How do you grip a patch of protein that is greasy and charged at once? This site on a putative ester cyclase from Rhodovulum euryhalinum mixes hydrophobic side chains with aspartates and polar loops. Covering the former pays, but covering the latter costs them their water, and a binder has to offer something in return.

The target sequence: MTPQDLSDIYNGYIDCLNTQDWGRLGEFVHDDVEHNENRIGLPGYRDMLEGDFRAIPDLRFNIGLIVSQPPCIAARLHFDCTPIGSLFDLPVDGKRVRFDENVFYRFTGGKIRQVWSIIDKAAITAQIRDGNGGATG

The starting binder, a nanobody: EVKLVESGGGLVQPGGSLRLSCAASGSYSFLVLMGWYRQTPGKQRDLVADISYRGFTIYGDSVKGRFTISRDNTKNTVYLQMNSLKPEDTAVYYCYGRDGKDEEYWGQGTQVTVSS

Predicted starting complex, target first:
Amino acid sequence: MTPQDLSDIYNGYIDCLNTQDWGRLGEFVHDDVEHNENRIGLPGYRDMLEGDFRAIPDLRFNIGLIVSQPPCIAARLHFDCTPIGSLFDLPVDGKRVRFDENVFYRFTGGKIRQVWSIIDKAAITAQIRDGNGGATG
Amino acid sequence: EVKLVESGGGLVQPGGSLRLSCAASGSYSFLVLMGWYRQTPGKQRDLVADISYRGFTIYGDSVKGRFTISRDNTKNTVYLQMNSLKPEDTAVYYCYGRDGKDEEYWGQGTQVTVSS
């Protein structure tokens, strides 16, 4: 499998997420997938993503940077969205926020088997403070 | 099978605080949504708060700013910190969970009473 072949699979996966095509998720995600060292499996992975879209109805996964070196992909994903409720105990309800996720994937048999994900919570915190006209209470 | 056990309910004066806990046993990581509902007699259960596996939260309108939900994935436990309690918060509070197969689980409920 070439680096481009794996990148094409990953772009297909991102399209699957952005169209919320959960019936196709198993084409891209392994049945025994692990997320941040937790084996949540394909049903758990689907439910995590569904929970993300429930909390952020306008969620869209945008690839900012991709590095493909089979069997691994590293990606920097950019988000520009308006959550309902709170994210990470931050009071973002109804406020537009921009942040990145840095994520490593390991593929097995052409499917995502392991995911290591870090979300830039500090960027969201800074926007909450700056978004009220520079005043911080 | 997942079993949910609540604790921390009781009687408190208006303006007081309580902390509810709910521990899930059986499977440590496949509960992708956990939360709390409350019910007064003769009414349907209303969402108080829920929290996803990733830590995203949604609050009922009547508790925003007063209640805080949190989750410890290593203990498979969800917590509800209830501050500035009002008589209107009096209800049976039920722990709620949903697994990766969309099966829903409910605790037995814990009574919270806010009264002078």

All structures and binding effects here were computed, and none was measured in a laboratory. Residues are numbered sequentially along each chain, without an antibody numbering scheme, and every swap was in the binder. The starting design, which had no reliable modelled pose, served as the first lead.

With V32P in CDR1, the predicted result was essentially no change in binding. Neither valine nor the more rigid proline gave a dependable pose, so there were no contacts to compare.

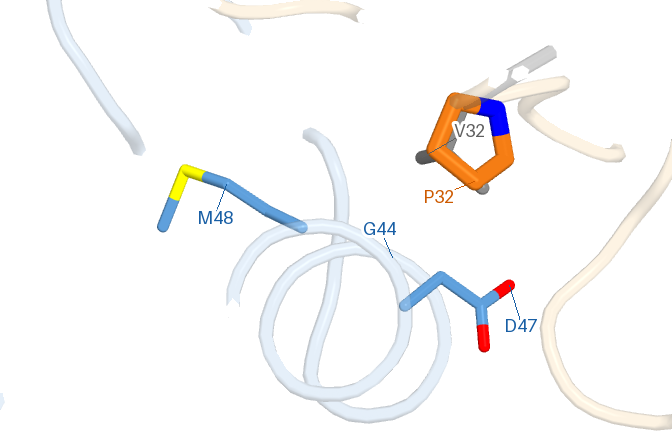
V32P near target G44, D47 and M48, with the old side chain gray, the new one orange and target residues blue. Dashes in these pictures mark polar contacts in a single prediction; some don't hold up in repeat predictions, and the text doesn't count them.

For predicted binding, Y53K in CDR2 was detrimental. It traded an aromatic ring for a flexible, positive chain, but with both poses uncertain, the cause stayed unclear.

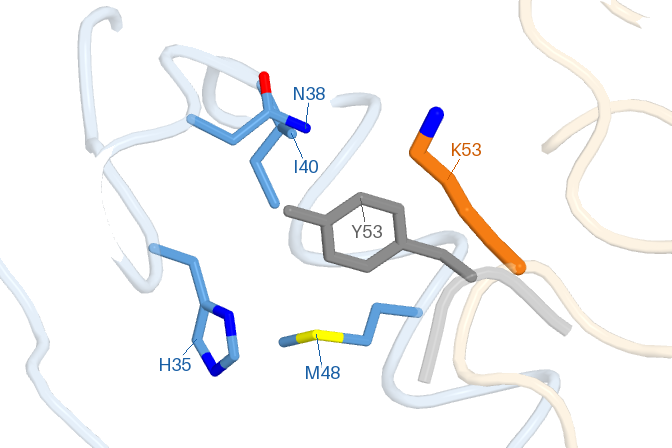
Y53K beside target H35, N38, I40 and M48.

Given Y53F, F56E and T57S in CDR2, the next variant was expected to fall short of the current lead. It shed a hydroxyl, replaced a ring with an acid and dropped a methyl. No trustworthy pose emerged, and no single swap could be blamed.

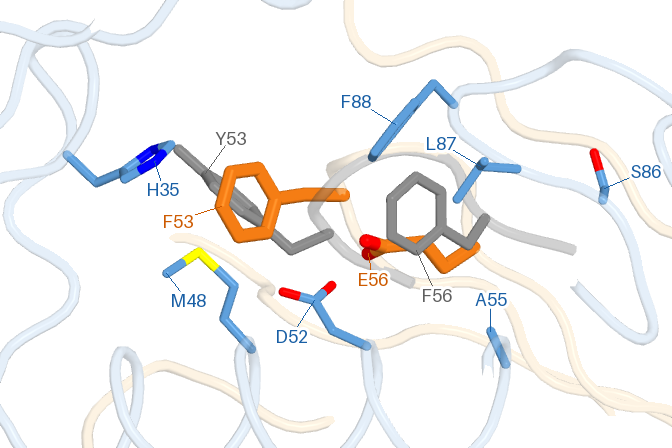
F56E and Y53F with target H35, M48, D52, A55 and S86 through F88.

Putting G55F into CDR2 left predicted binding about the same. Adding a large ring where there had been no side chain did not settle the pose.

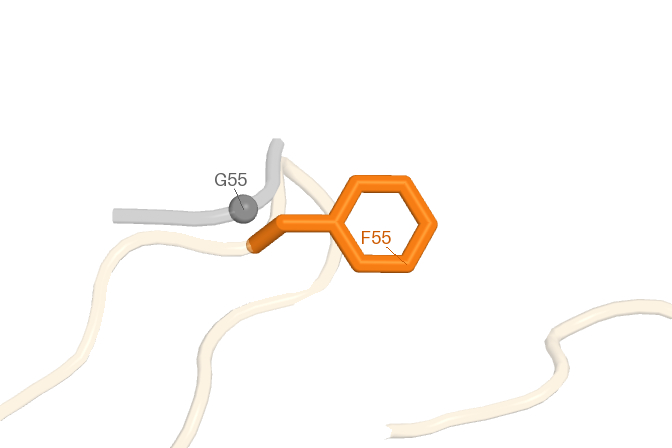
G55F, with no target residue close enough to draw.

V32I was roughly neutral for predicted binding. Isoleucine added a carbon while keeping valine's branch near the backbone, and the placement remained unresolved.

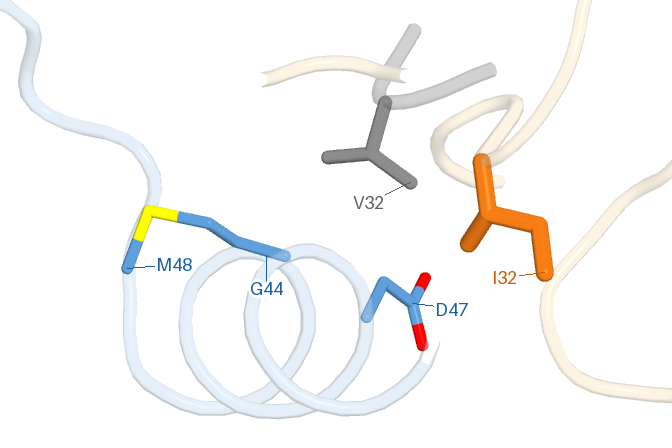
V32I near target G44, D47 and M48.

Given V32M, the variant was expected to surpass the current lead by a wide margin. A confident pose appeared, with M32 nestled against target I40, G44, D47 and M48. Methionine is long, unbranched and flexible, which probably let it reach over the tiny G44 and fit among hydrophobic neighbours as valine, proline and isoleucine could not.

In this pose, binder F30 lay against target N38 and I40, while binder Y53 hydrogen-bonded to target H35 and N38 and also touched I40 and M48. V32M was carried forward.

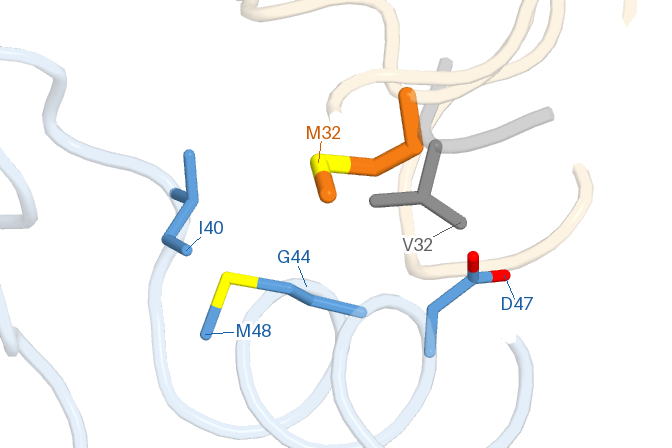
V32M among target I40, G44, D47 and M48.

With F30Y in CDR1, the predicted result was a loss of binding. Tyrosine kept phenylalanine's packing, added a hydrogen bond to target N38 and touched R39. Elsewhere, binder D50 formed a salt bridge with target R54, binder I58 leaned on that same arginine, and binder T57 made a backbone hydrogen bond to target S86. Only binder Y53's packing against N38 disappeared. These contacts did not explain the decline, a reminder that a busier interface need not be a better one.

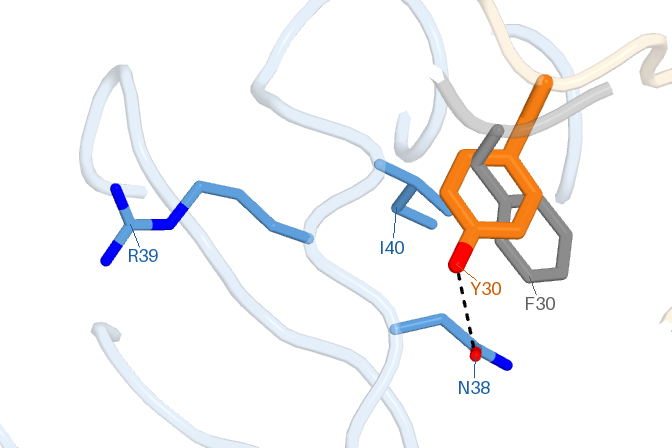
F30Y beside target N38, R39 and I40.

For predicted binding, the combination of F30V, Y53F and R54S was severely detrimental. The pose became unreliable. Gone were the ring at binder position 30, the hydrogen-bonding hydroxyl of Y53, and the binder arginine that had rested on target M48 and formed a salt bridge with D52. Their separate effects could not be untangled.

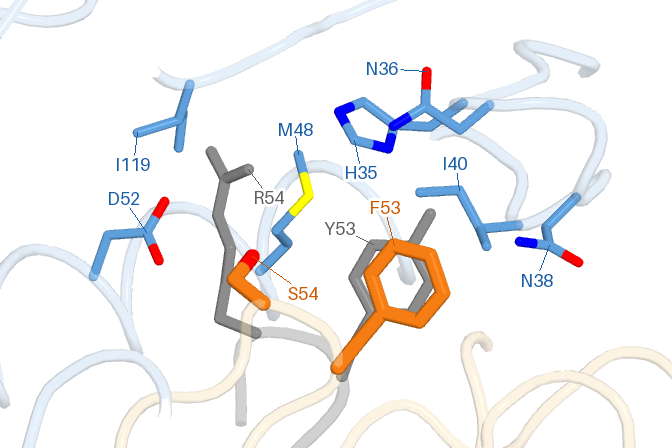
Y53F and R54S with target residues including H35, N38, I40, M48 and D52.

Given Y28D, F30Q and R54H, the variant was expected to fall far short of the current lead. It too had no dependable pose. Binder Y28 had made no consistent contact, but glutamine put a polar group where F30 had covered target I40, and histidine lacked arginine's reach and reliable charge. Either might have contributed.

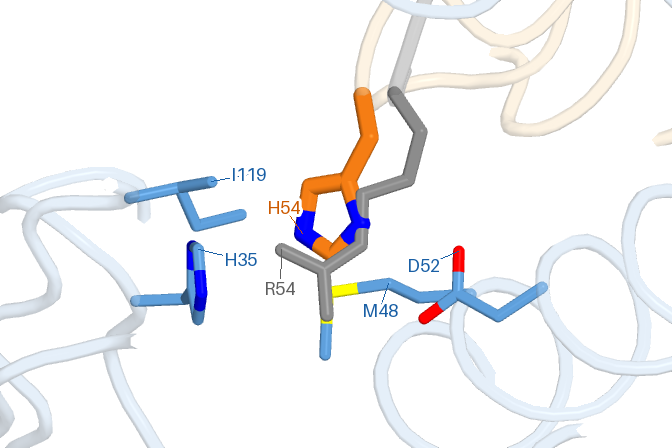
R54H near target H35, M48, D52 and I119.

When R54S came alone, the predicted result was an improvement in binding. Serine gave up the salt bridge and the contact with target M48, hydrogen-bonding to D52 instead. Binder Y53 stopped packing against target N38, but binder F56 reached target I56, and binder T57 gained a backbone hydrogen bond with target S86. Perhaps the smaller residue let CDR2 sit closer while still satisfying the aspartate. R54S joined V32M in the current lead.

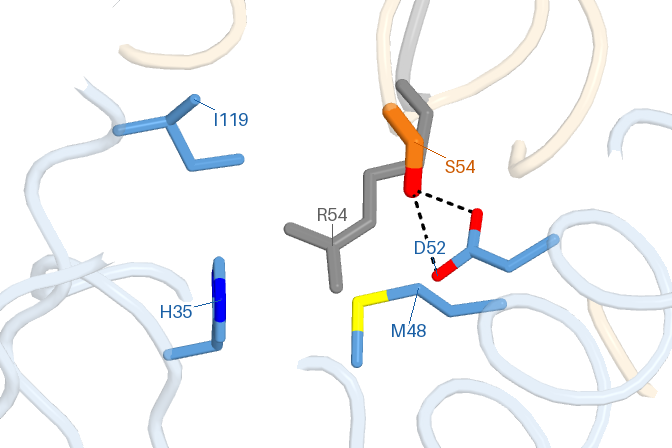
R54S near target H35, M48, D52 and I119.

F56Y was highly detrimental to predicted binding. Phenylalanine had nestled against target D52, A55, I56 and L87, and adding a single hydroxyl left no credible pose. That mostly hydrophobic niche plausibly offered the hydroxyl neither room nor a suitable partner.

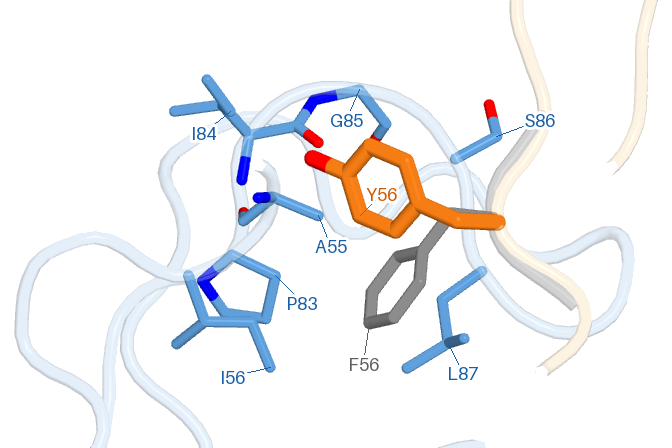
F56Y laid onto the earlier design's pose, with target A55, I56 and P83 through L87.

Given Y28T, F30V and K101V, the variant was expected to trail the current lead. Binder T28 only grazed target R39, and in CDR3, valine touched target P43 as lysine had. V30 kept F30's contact with target I40 but lost N38. The smaller footprint was a reasonable suspect, though this swap was not tested alone.

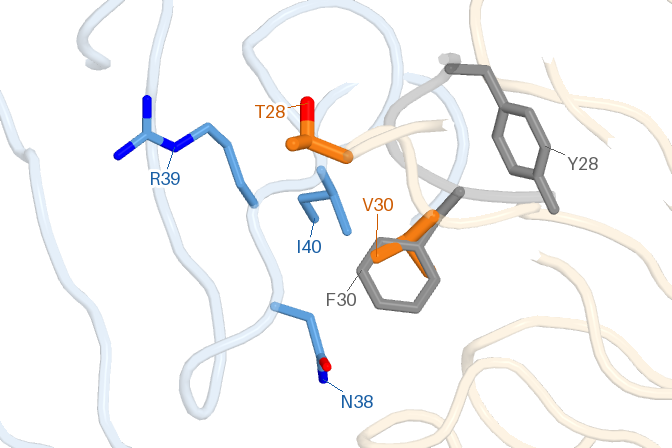
F30V and Y28T beside target N38, R39 and I40.

With S52T, T57S and I58N in CDR2, the predicted result was better binding. Binder positions 52 and 58 had no lasting target contact before or after, and S57 kept threonine's backbone hydrogen bond to target S86. The contacts therefore left the gain unexplained, and all three swaps were carried forward together.

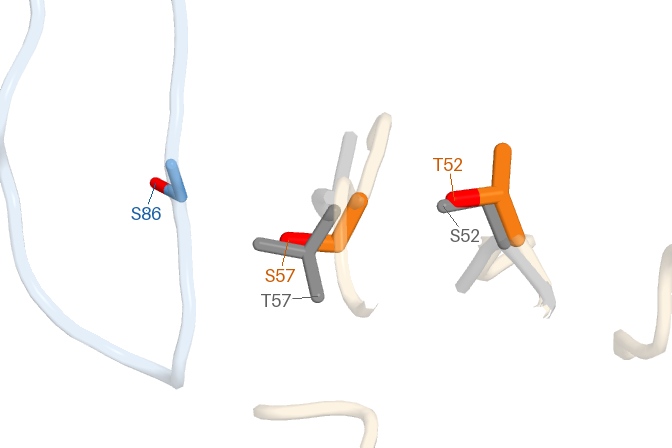
T57S and S52T with target S86.

For predicted binding, F30I, M32L and S54R together were very damaging. Binder I30 held target I40 but lost N38. Binder L32 kept target G44 and D47 but lost the hydrophobic I40 and M48, and binder K101 slipped off target P43. The restored arginine regained its salt bridge with target D52, touched M48 and hydrogen-bonded to H35. Those polar gains apparently could not offset the thinner packing, although each swap's share was unknown.

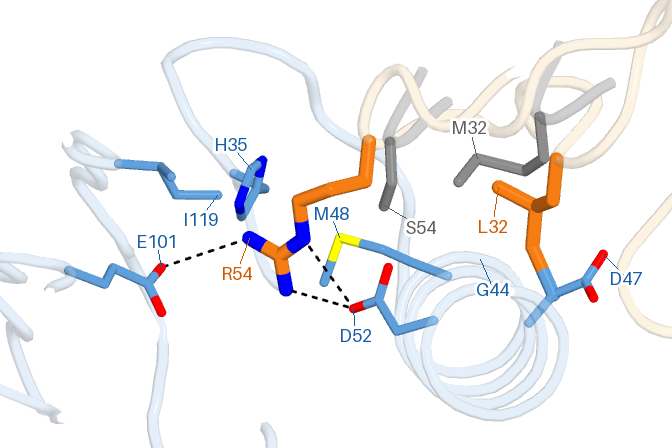
S54R and M32L with target residues including H35, G44, D47, M48 and D52.

Given G100D in CDR3, the variant was expected to bind less well than the current lead. Glycine had brushed target P43, G44 and D47. Aspartate settled against P43, while binder K101 lost its own contact there. Binder D102 already sat near target D47, so another negative charge may have added repulsion as well as crowding.

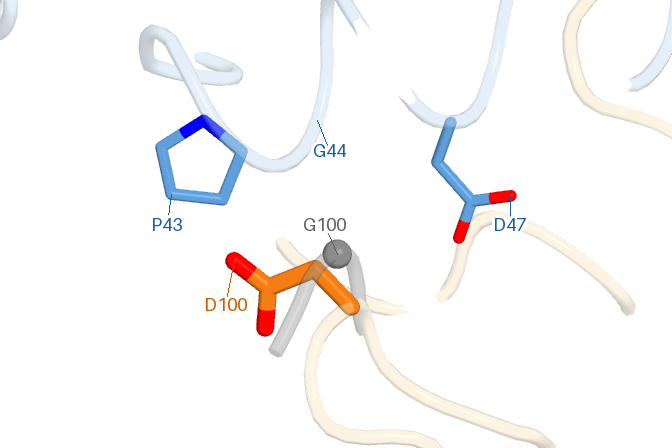
G100D near target P43, G44 and D47.

With Y53F, S54N and G55I, the predicted result was a large loss of binding. No reliable pose survived. In the current lead, Y53 had hydrogen-bonded to target H35 and N38, S54 to target D52, and G55's backbone to that of target F88. Removing a hydroxyl, enlarging the serine or stiffening the glycine could each have upset this network.

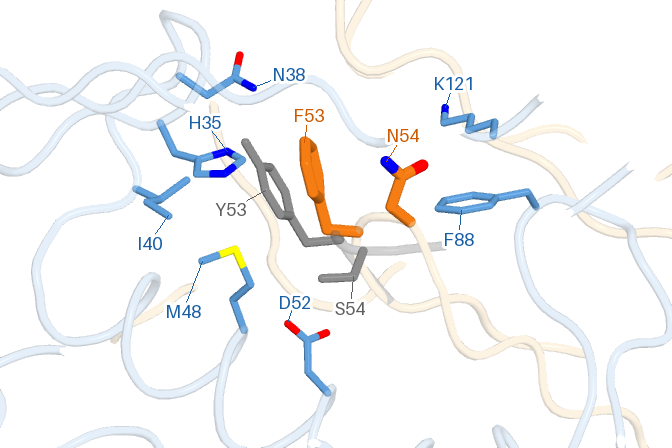
Y53F and S54N laid onto the earlier design's pose, with target residues including H35, N38, D52 and F88.

The best design overall carried V32M, S52T, R54S, T57S and I58N. It had a confident modelled interface and was predicted to bind far better than the start.

Its sequence: EVKLVESGGGLVQPGGSLRLSCAASGSYSFLMLMGWYRQTPGKQRDLVADITYSGFSNYGDSVKGRFTISRDNTKNTVYLQMNSLKPEDTAVYYCYGRDGKDEEYWGQGTQVTVSS

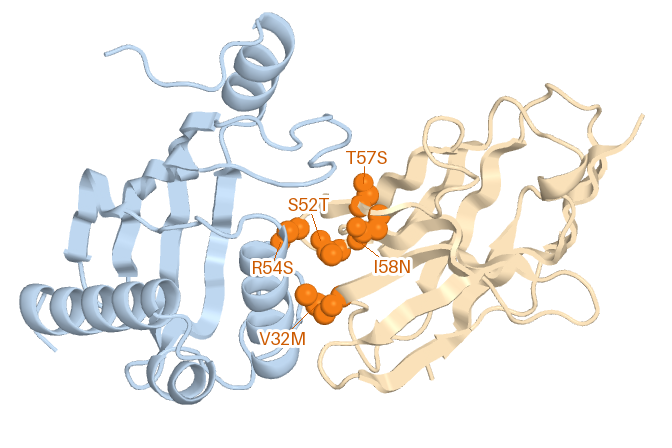
The final complex, with the target pale blue, the binder pale orange and side chains that differ from the start as orange spheres.

So what did this target want? The predictions favored well-fitted hydrophobic anchors with polar contacts between them. Binder position 32 called for methionine's flexible reach across target I40, G44, D47 and M48. Phenylalanine was preferred at 30, against target N38 and I40, and at 56, against target A55, I56 and L87. Tyrosine suited 53, hydrogen-bonding to target H35 and N38, though its hydroxyl was only ever removed alongside other changes. At 54, a small serine facing target D52 was preferred to arginine. Binder G55 and S57 supplied backbone hydrogen bonds to target F88 and S86, and binder K101 rested on target P43.

The predictions argued against tyrosine at binder positions 30 and 56, lysine at 53, shorter or branched residues at 32, and an extra acid at 100, near target D47. Here, fit appeared to matter more than an added hydrogen bond or salt bridge.